Client: The target is the antirestriction protein from Marinobacter.

Target sequence: MVPRSKPEETPMTEQAIETPLICSRVSDEQRMNILPRYAGKHFMLLEGLIYKVMGEYSEAYQGGYWIMWELSNGAFYMAPGDRRETFPMTCAGNWYSGTMTADAAGVVACLVAFNRLAWHTREERFINLFYGLREWAAEHPEASEIFAAID

Starting minibinder: MYDVDEEEFARALQELAGIQEDRLYKLAQVLEEVDFDTDLDRGYEKMFPLLKEFLERAPSMSEEEFDRELEKLAEELKRAGQ

Modelled complex:
Amino acid sequence: MVPRSKPEETPMTEQAIETPLICSRVSDEQRMNILPRYAGKHFMLLEGLIYKVMGEYSEAYQGGYWIMWELSNGAFYMAPGDRRETFPMTCAGNWYSGTMTADAAGVVACLVAFNRLAWHTREERFINLFYGLREWAAEHPEASEIFAAID
Amino acid sequence: MYDVDEEEFARALQELAGIQEDRLYKLAQVLEEVDFDTDLDRGYEKMFPLLKEFLERAPSMSEEEFDRELEKLAEELKRAGQ
């Protein structure tokens, strides 16, 4: 008789105790420095791709001010600045269709842009940004929508 | 702080990225080839105004105009990075 194996659970105490993520808004005085800091010479392409991806996901997106956020794990993201706004979001490639807050839409746009930059540049920094932001996305109130949109 | 209005820069970039993706990558290639000295903040400080001015003009350029103006920008950026 072969014993049934139980799925092994990840120890919850390690995640709960070690490193709670902190998300801090970038001050207006520091905004011009953030993208060069995280993306180096690719700063313009990263910013442009974030806006491009947002427009690909949402026909309702018409530009505007974006809030920039830093994460305590070394990643960052940015999101459309009217935090009460929601966006219809679609992705033809995976048949996703839903509605997100501006903050969640920003997380999606940045995850996709980081992934595209990782492939374009072959630089490990964009892989690290992707996974750092993905860690934040897993704690997001809209995590289910975010992960469905980028699947 | 750089002497560039961040919101105006972002708006110009939003317009280029949303309409003319191939131009975004051409411009990105120019920036990737600029050899910044060891003082990256000083290099970026000189570069941002040049880049913003180019981005604001780009939507009105023909394809031939864009390529010519991009070559001029590449020269300006190389001088600014020295």

Consultant: All structures and binding effects here are predicted, not measured, and may be mistaken.

Client: The first round is Y25F/Q29A/M47R/F48I. In binder helix 2, Y25 touches target L45, L49 and H120, while Q29 has no steady partner. In helix 3, M47 and F48 share target F43, and F48 also covers M32 and P36.

Consultant: Predicted affinity is far lower. F25 loses target L49, R47 leaves F43, and I48 keeps only M32. Uncovering that hydrophobic patch is a plausible cause.

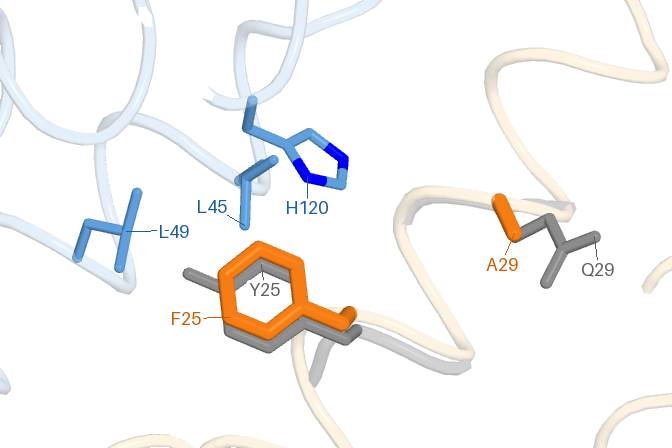
Y25F/Q29A near target L45, L49 and H120, with old side chains gray, new ones orange and target residues blue. Here and below, any dashes link polar atoms that lie close in one sampled model; the discussion ignores those that don't recur across predictions.

Client: What about Y2F/E6A/L13V/E21D? Loop residue Y2 touches target M32, and E21 in helix 2 touches K52. In helix 1, E6 pairs with target R31, and L13 meets M44, E47, G48 and Y51.

Consultant: Predicted affinity is about level, so the parent sequence stays. A6 loses the salt bridge and V13 keeps only target E47 and Y51, but F2 adds N33 and D21 bridges to K52. Gains may offset losses.

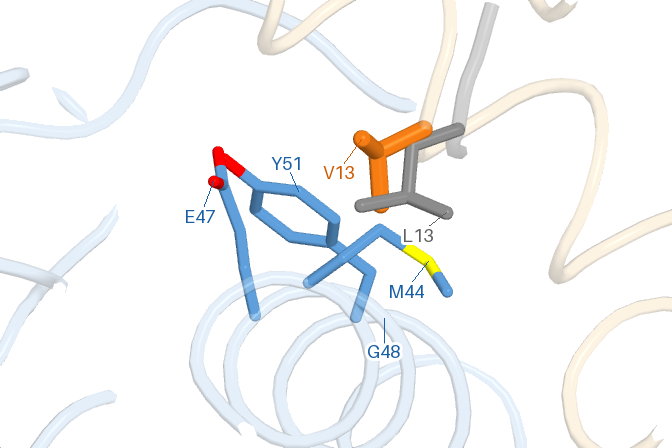
L13V beside target M44, E47, G48 and Y51.

Client: And F9M/L13Y/L24Q/E32K? Binder F9 grazes target E47, both leucines contact M44 and G48, and E32 hydrogen-bonds to K41, H42 and H120.

Consultant: It is much less likely to bind, by the model. No reliable placement emerges; a bulkier residue 13 and polar residue 24 might suit the surface around target M44 poorly.

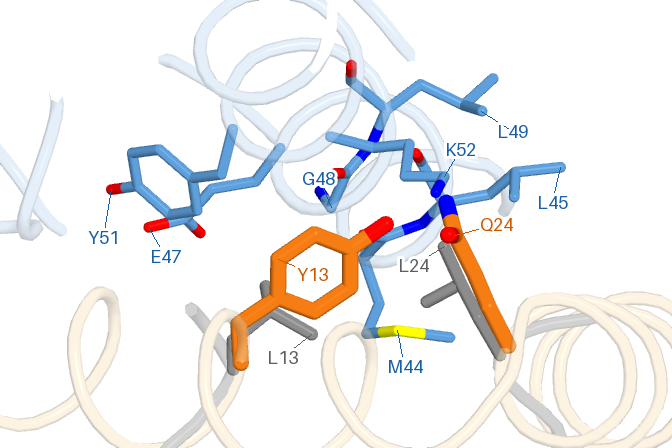
L13Y/L24Q overlaid on the parent pose, near target M44, G48 and Y51.

Client: Next is E21D/A28Y/Y44W. Binder E21 touches target K52 and A28 touches L45. Y44, in helix 3, rests on target P36 and hydrogen-bonds to the G40 and K41 backbone.

Consultant: This is predicted to impair binding severely. The arrangement is uncertain, though either enlarged side chain could crowd the interface, and tryptophan lacks tyrosine's bonding hydroxyl.

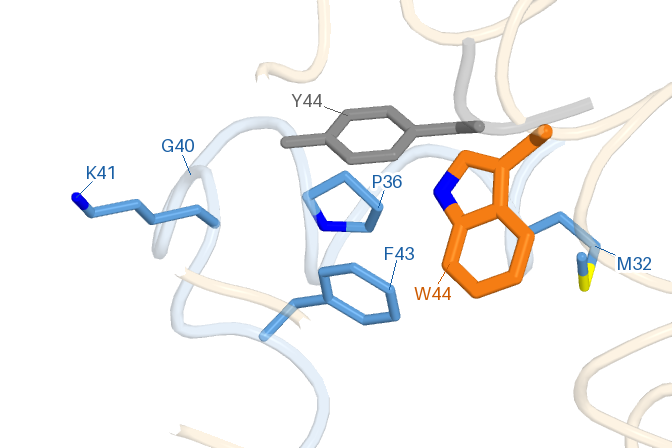
Y44W near target P36, G40 and K41.

Client: How does E21M/L31I/M47L fare? The old residues touch target K52, M44 and F43, respectively.

Consultant: It is comparable by the score and is not kept. Those contacts persist and I31 adds target F43, though hydrogen bonds to Y61 and H120 disappear elsewhere. Similar hydrophobic side chains seem interchangeable at 31 and 47.

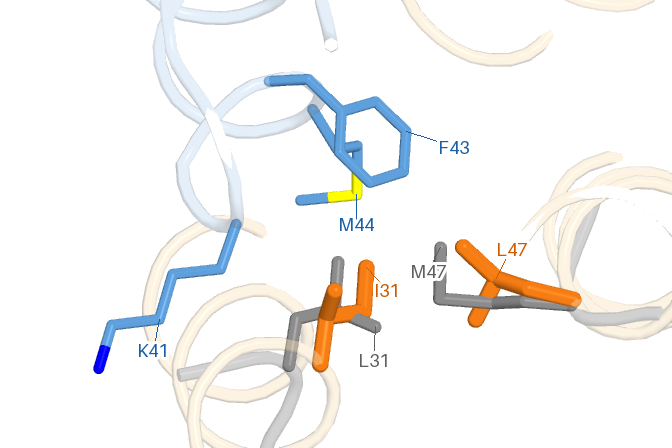
L31I/M47L beside target K41, F43 and M44.

Client: Then L13E/E32S/F48A/L51I? Binder L13 lies against target E47 and its neighbors, E32 bonds to H42, F48 covers F43, and L51 in helix 3 touches F43 and M44.

Consultant: They are predicted to destabilize the complex greatly. The binder shifts, with E13 bonding to target Y61 and S32 to H42 and E123, while A48 and I51 leave F43. New polar contacts apparently cannot replace the lost packing.

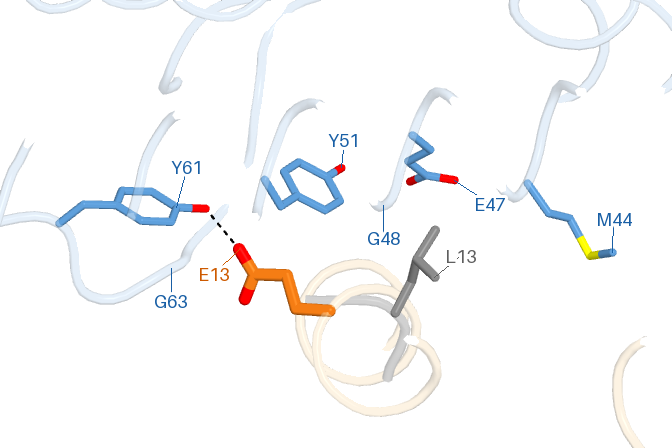
L13E near target E47, Y51 and Y61.

Client: Consider Y2K/Q14E/G18P/A28S. Binder Y2 touches target M32, Q14 hydrogen-bonds to Y61 and the G64 backbone, and A28 meets L45. G18 has no regular partner.

Consultant: By the score it is far inferior, with no dependable structure to explain why. Proline might disrupt helix 1, and the other mutations add charge or polarity at packing sites.

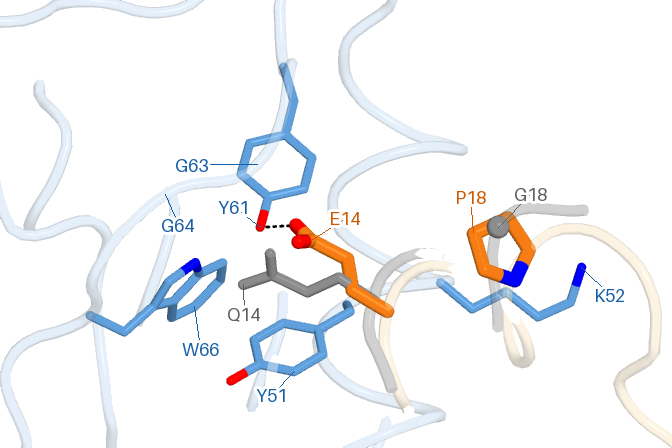
Q14E/G18P near target Y51, Y61 and G64.

Client: What of F36W/F48P/L51A? Binder F36 sits in a loop without lasting contact, while F48 and L51 share target F43.

Consultant: Predicted affinity is much lower. W36 reaches target F43 in a shifted pose, but P48 and A51 disengage. Helix 3 probably suffers from both lost bulk and proline's backbone strain.

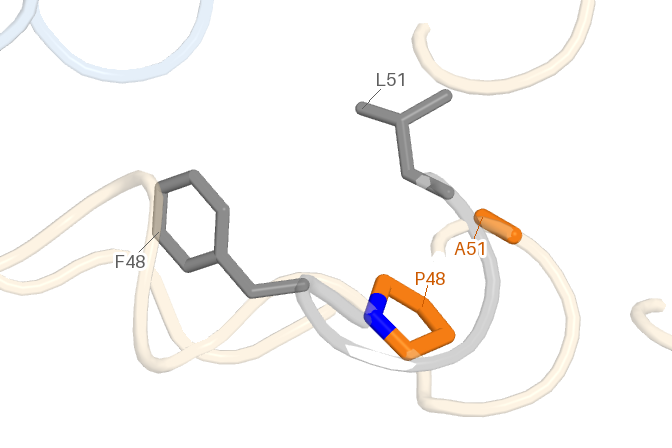
F48P/L51A, with the old binder overlaid on the new pose.

Client: L24A/Y25A/A28Q changes helix 2 residues that all touch target L45. What happens?

Consultant: The model makes binding far less likely and cannot place the binder reliably. The alanines presumably remove hydrophobic cover, while glutamine may be too large for position 28.

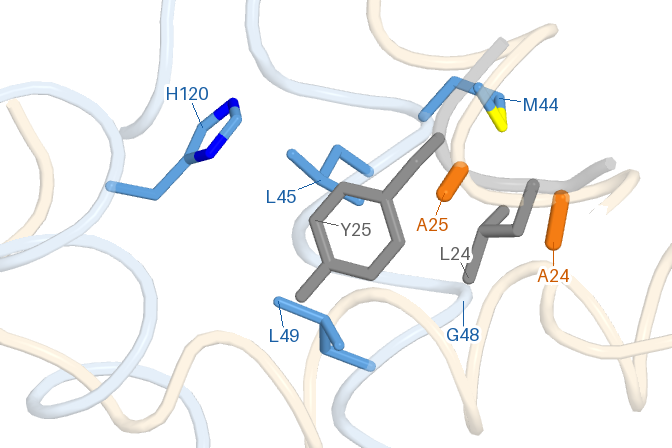
L24A/Y25A overlaid on the parent pose, near target M44, L45 and L49.

Client: And E6W/A17T/Y44L/L51V? Binder E6 pairs with target R31, A17 in helix 1 faces G48, Y44 bonds to G40 and K41, and L51 touches F43 and M44.

Consultant: The set is predicted to impair binding heavily. Its contacts are unresolved, but tryptophan cannot form the salt bridge, nor leucine the tyrosine's hydrogen bonds, which may contribute.

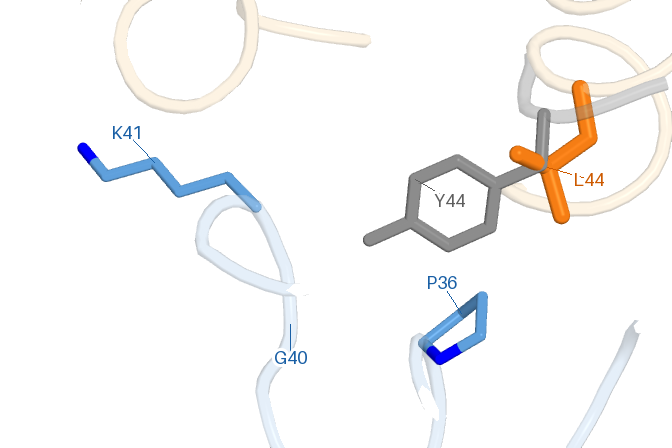
Y44L overlaid on the parent pose, near target P36, G40 and K41.

Client: What about E7I/Y44V/L51T? In helix 1, E7 touches target Y65; binder Y44 rests on P36, and L51 on F43 and M44.

Consultant: This variant is far inferior by the score. The binder moves; I7 retains target Y65, V44 touches P36 and F43 without the backbone bonds, and T51 loses contact. That suggests the damage lies in helix 3.

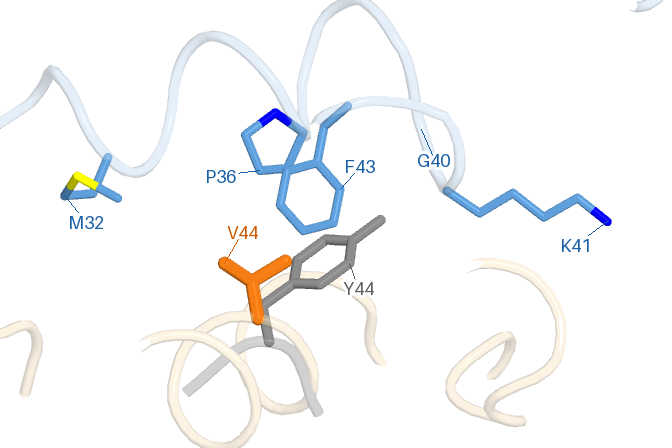
Y44V beside target P36, G40, K41 and F43.

Client: Next, F9Y/L13F/E21R/L27I. Binder F9 brushes target E47, L13 and L27 contact M44, and E21 lies against K52.

Consultant: Predicted affinity drops sharply, and no trustworthy pose remains. An aromatic ring at 13 may not fit, and arginine could repel target K52.

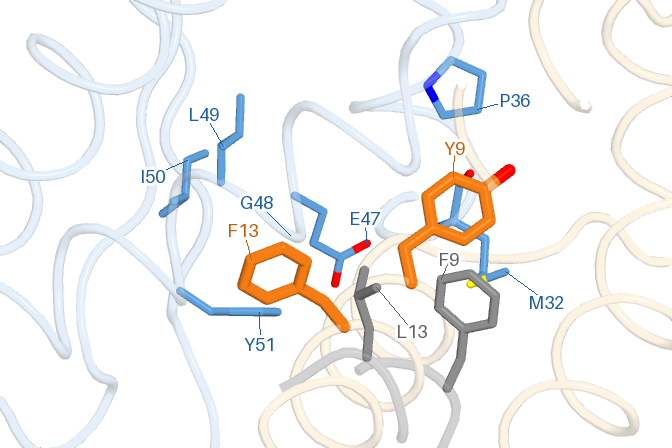
L13F/F9Y overlaid on the parent pose, near target E47, G48 and Y51.

Client: And Q29A/M47Q/F48V? Binder Q29 lacks a steady partner, M47 touches target F43, and F48 spans M32, P36 and F43.

Consultant: It is predicted to destabilize the complex badly. None of the new residues holds a target contact. As in the first round, this patch appears to need large hydrophobic partners.

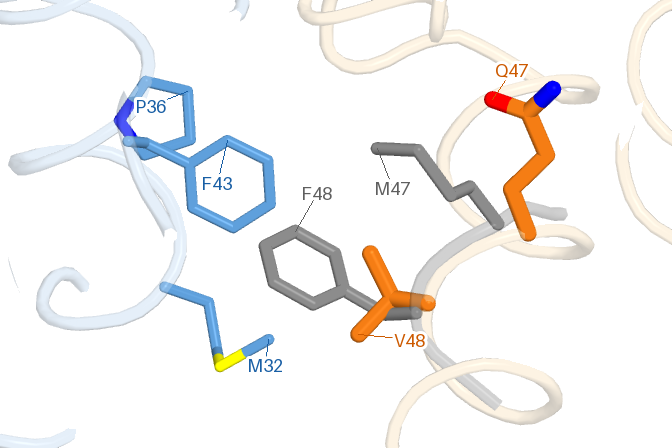
F48V/M47Q near target M32, P36 and F43.

Client: How about L13I/A17I/E21H? Binder L13 and A17 both touch target G48, and E21 touches K52.

Consultant: By the model, it is far less likely to bind. Without a credible pose I can only suggest that isoleucines, branching close to the backbone, fit poorly where these helices meet.

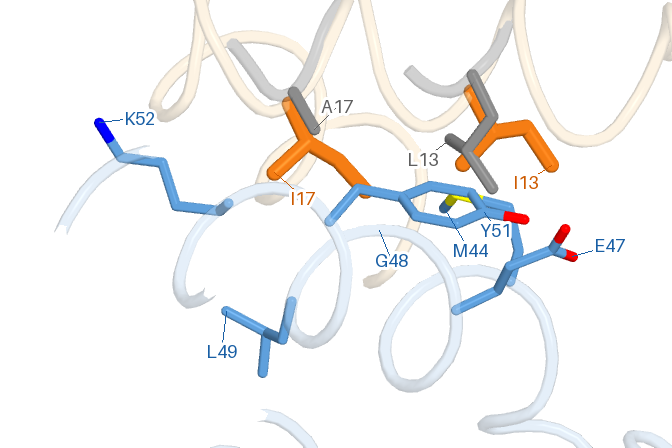
L13I/A17I overlaid on the parent pose, near target G48, Y51 and K52.

Client: Then A10Q/L13V/A17L/L31T? Binder A10, in helix 1, touches target Y51, L13 and A17 meet G48, and L31 contacts M44.

Consultant: Predicted affinity is higher, and this becomes the parent sequence. Q10 lies against target Y51, Y65 and W66 and hydrogen-bonds to the W66 backbone. V13 touches target E47 and Y51, L17 reaches Y51 and K52, and T31 meets F43 and M44. Fuller coverage of the aromatic patch may outweigh losing binder E6's salt bridge, though no mutation is isolated.

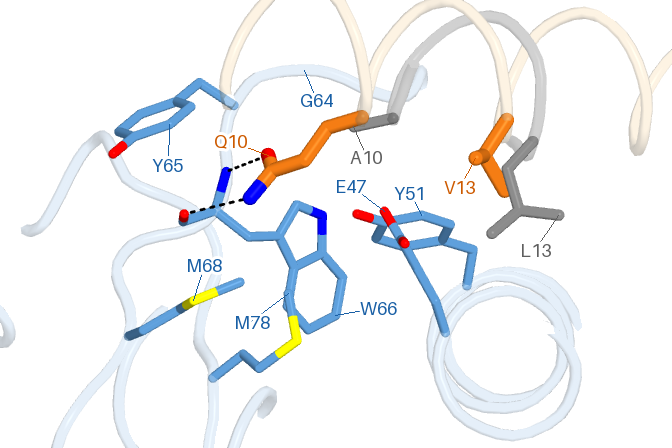
A10Q/L13V beside target E47, Y51, Y65 and W66.

Client: What follows from Q10I/E32N/Y44I/L51Y? Binder Q10 bonds to target W66 and E32 to H42, while Y44 and L51 touch F43.

Consultant: Against the new parent sequence it is far inferior by the score. Placement is unreliable, but isoleucine cannot reproduce glutamine's hydrogen bond, and helix 3 packing may also suffer.

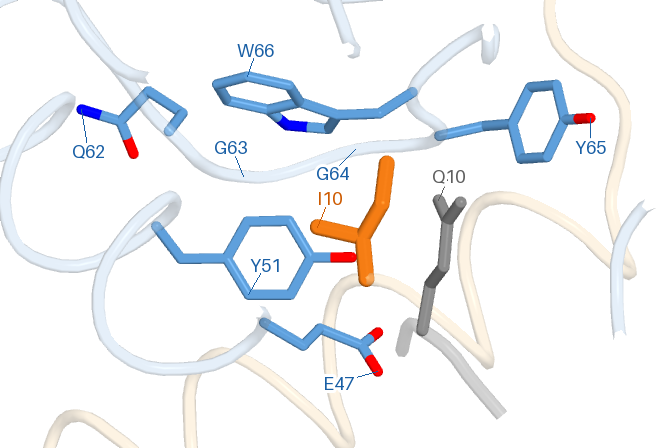
Q10I overlaid on the parent pose, near target Y51, Y65 and W66.

Client: And Q20H/Y25F/K52L? Binder Y25 now touches only target L45. The binder's loop residue Q20 and its own K52, in helix 3, have no steady target partners.

Consultant: These mutations are predicted to improve binding and are carried forward. F25 contacts target L45, G48, L49 and K52, while binder H20 and L52 remain unengaged. Shedding the hydroxyl may let the ring settle closer, although indirect effects from the others are possible. The first round's loss therefore probably comes from the mutations accompanying Y25F.

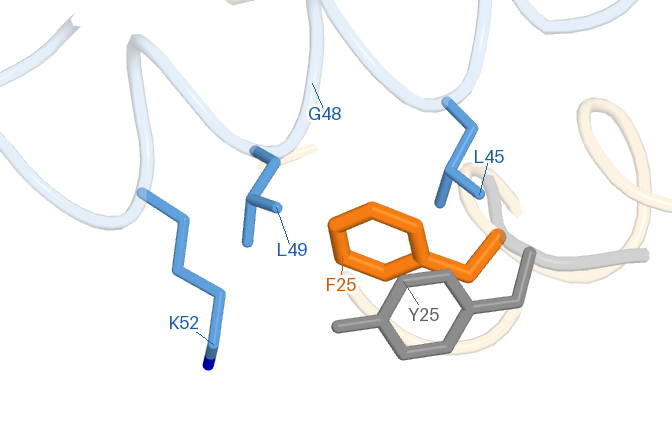
Y25F beside target L45, G48, L49 and K52.

Client: What about L24Y/Q29K/E45R? Binder L24 now only skims target M44 and G48; Q29 and helix 3's E45 make no lasting contact.

Consultant: Predicted affinity is essentially unchanged, so the parent sequence stands. Y24 touches target M44 and G48 and bonds to the M44 backbone, but binder L17 trades target K52 for G48. An extra hydrogen bond need not bring a net gain.

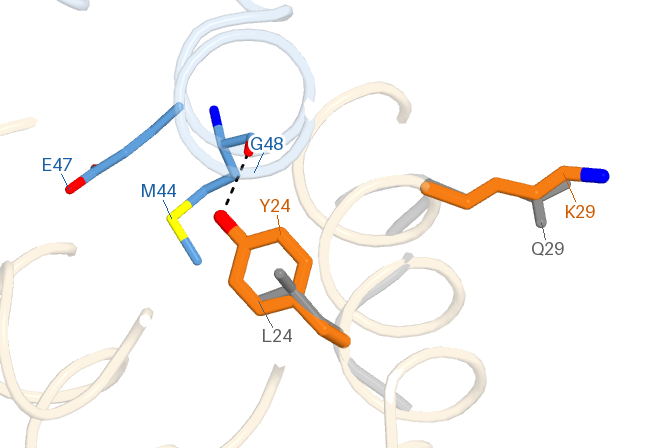
L24Y/Q29K near target M44, E47 and G48.

Client: And F9L/Q10L/L24P/Y44Q? Binder F9 now contacts target M32, M44 and E47, and L24 grazes M44. Q10 bonds to target W66, and Y44 to G40 and K41.

Consultant: They are predicted to destabilize the complex severely, leaving its geometry uncertain. Proline may distort helix 2, and aromatic packing and Q10's hydrogen bond are probably lost.

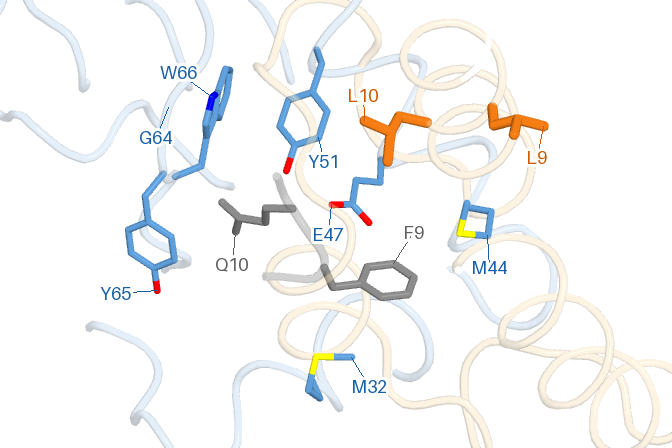
F9L/Q10L overlaid on the parent pose, near target M32, Y51 and W66.

Client: Which design comes out best?

Consultant: The one carrying A10Q/L13V/A17L/L31T and Q20H/Y25F/K52L, with higher predicted affinity than the start and a confidently modelled interface.

Final sequence: MYDVDEEEFQRAVQELLGIHEDRLFKLAQVTEEVDFDTDLDRGYEKMFPLLLEFLERAPSMSEEEFDRELEKLAEELKRAGQ

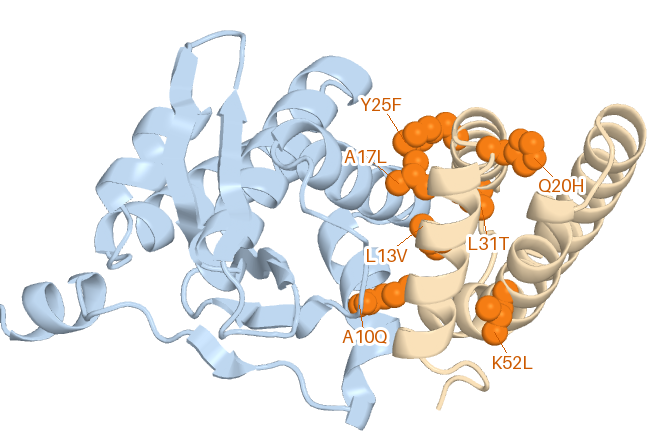
The final complex, with the target pale blue, the binder pale orange and mutated side chains as orange spheres.

Client: What does this target want from a binder?

Consultant: The predictions favor hydrophobic packing edged with hydrogen bonds, though grouped mutations leave individual preferences tentative. On binder helix 1, they favor glutamine at 10 for the target's W66 backbone, with V13, Q14 and L17 around target Y51. On helix 2, they favor phenylalanine at 25 and a small alanine at 28 against target L45, with E32 bonding to target H42. On helix 3, they favor Y44 for the target's G40 and K41 backbone, and hydrophobic M47, F48 and L51 over target F43.

Binder positions 21 and 31 allow some variety. The predictions disfavor combinations that shrink F48, replace Y44 or L51, make 47 polar, put aromatics at 13 or introduce proline into a helix.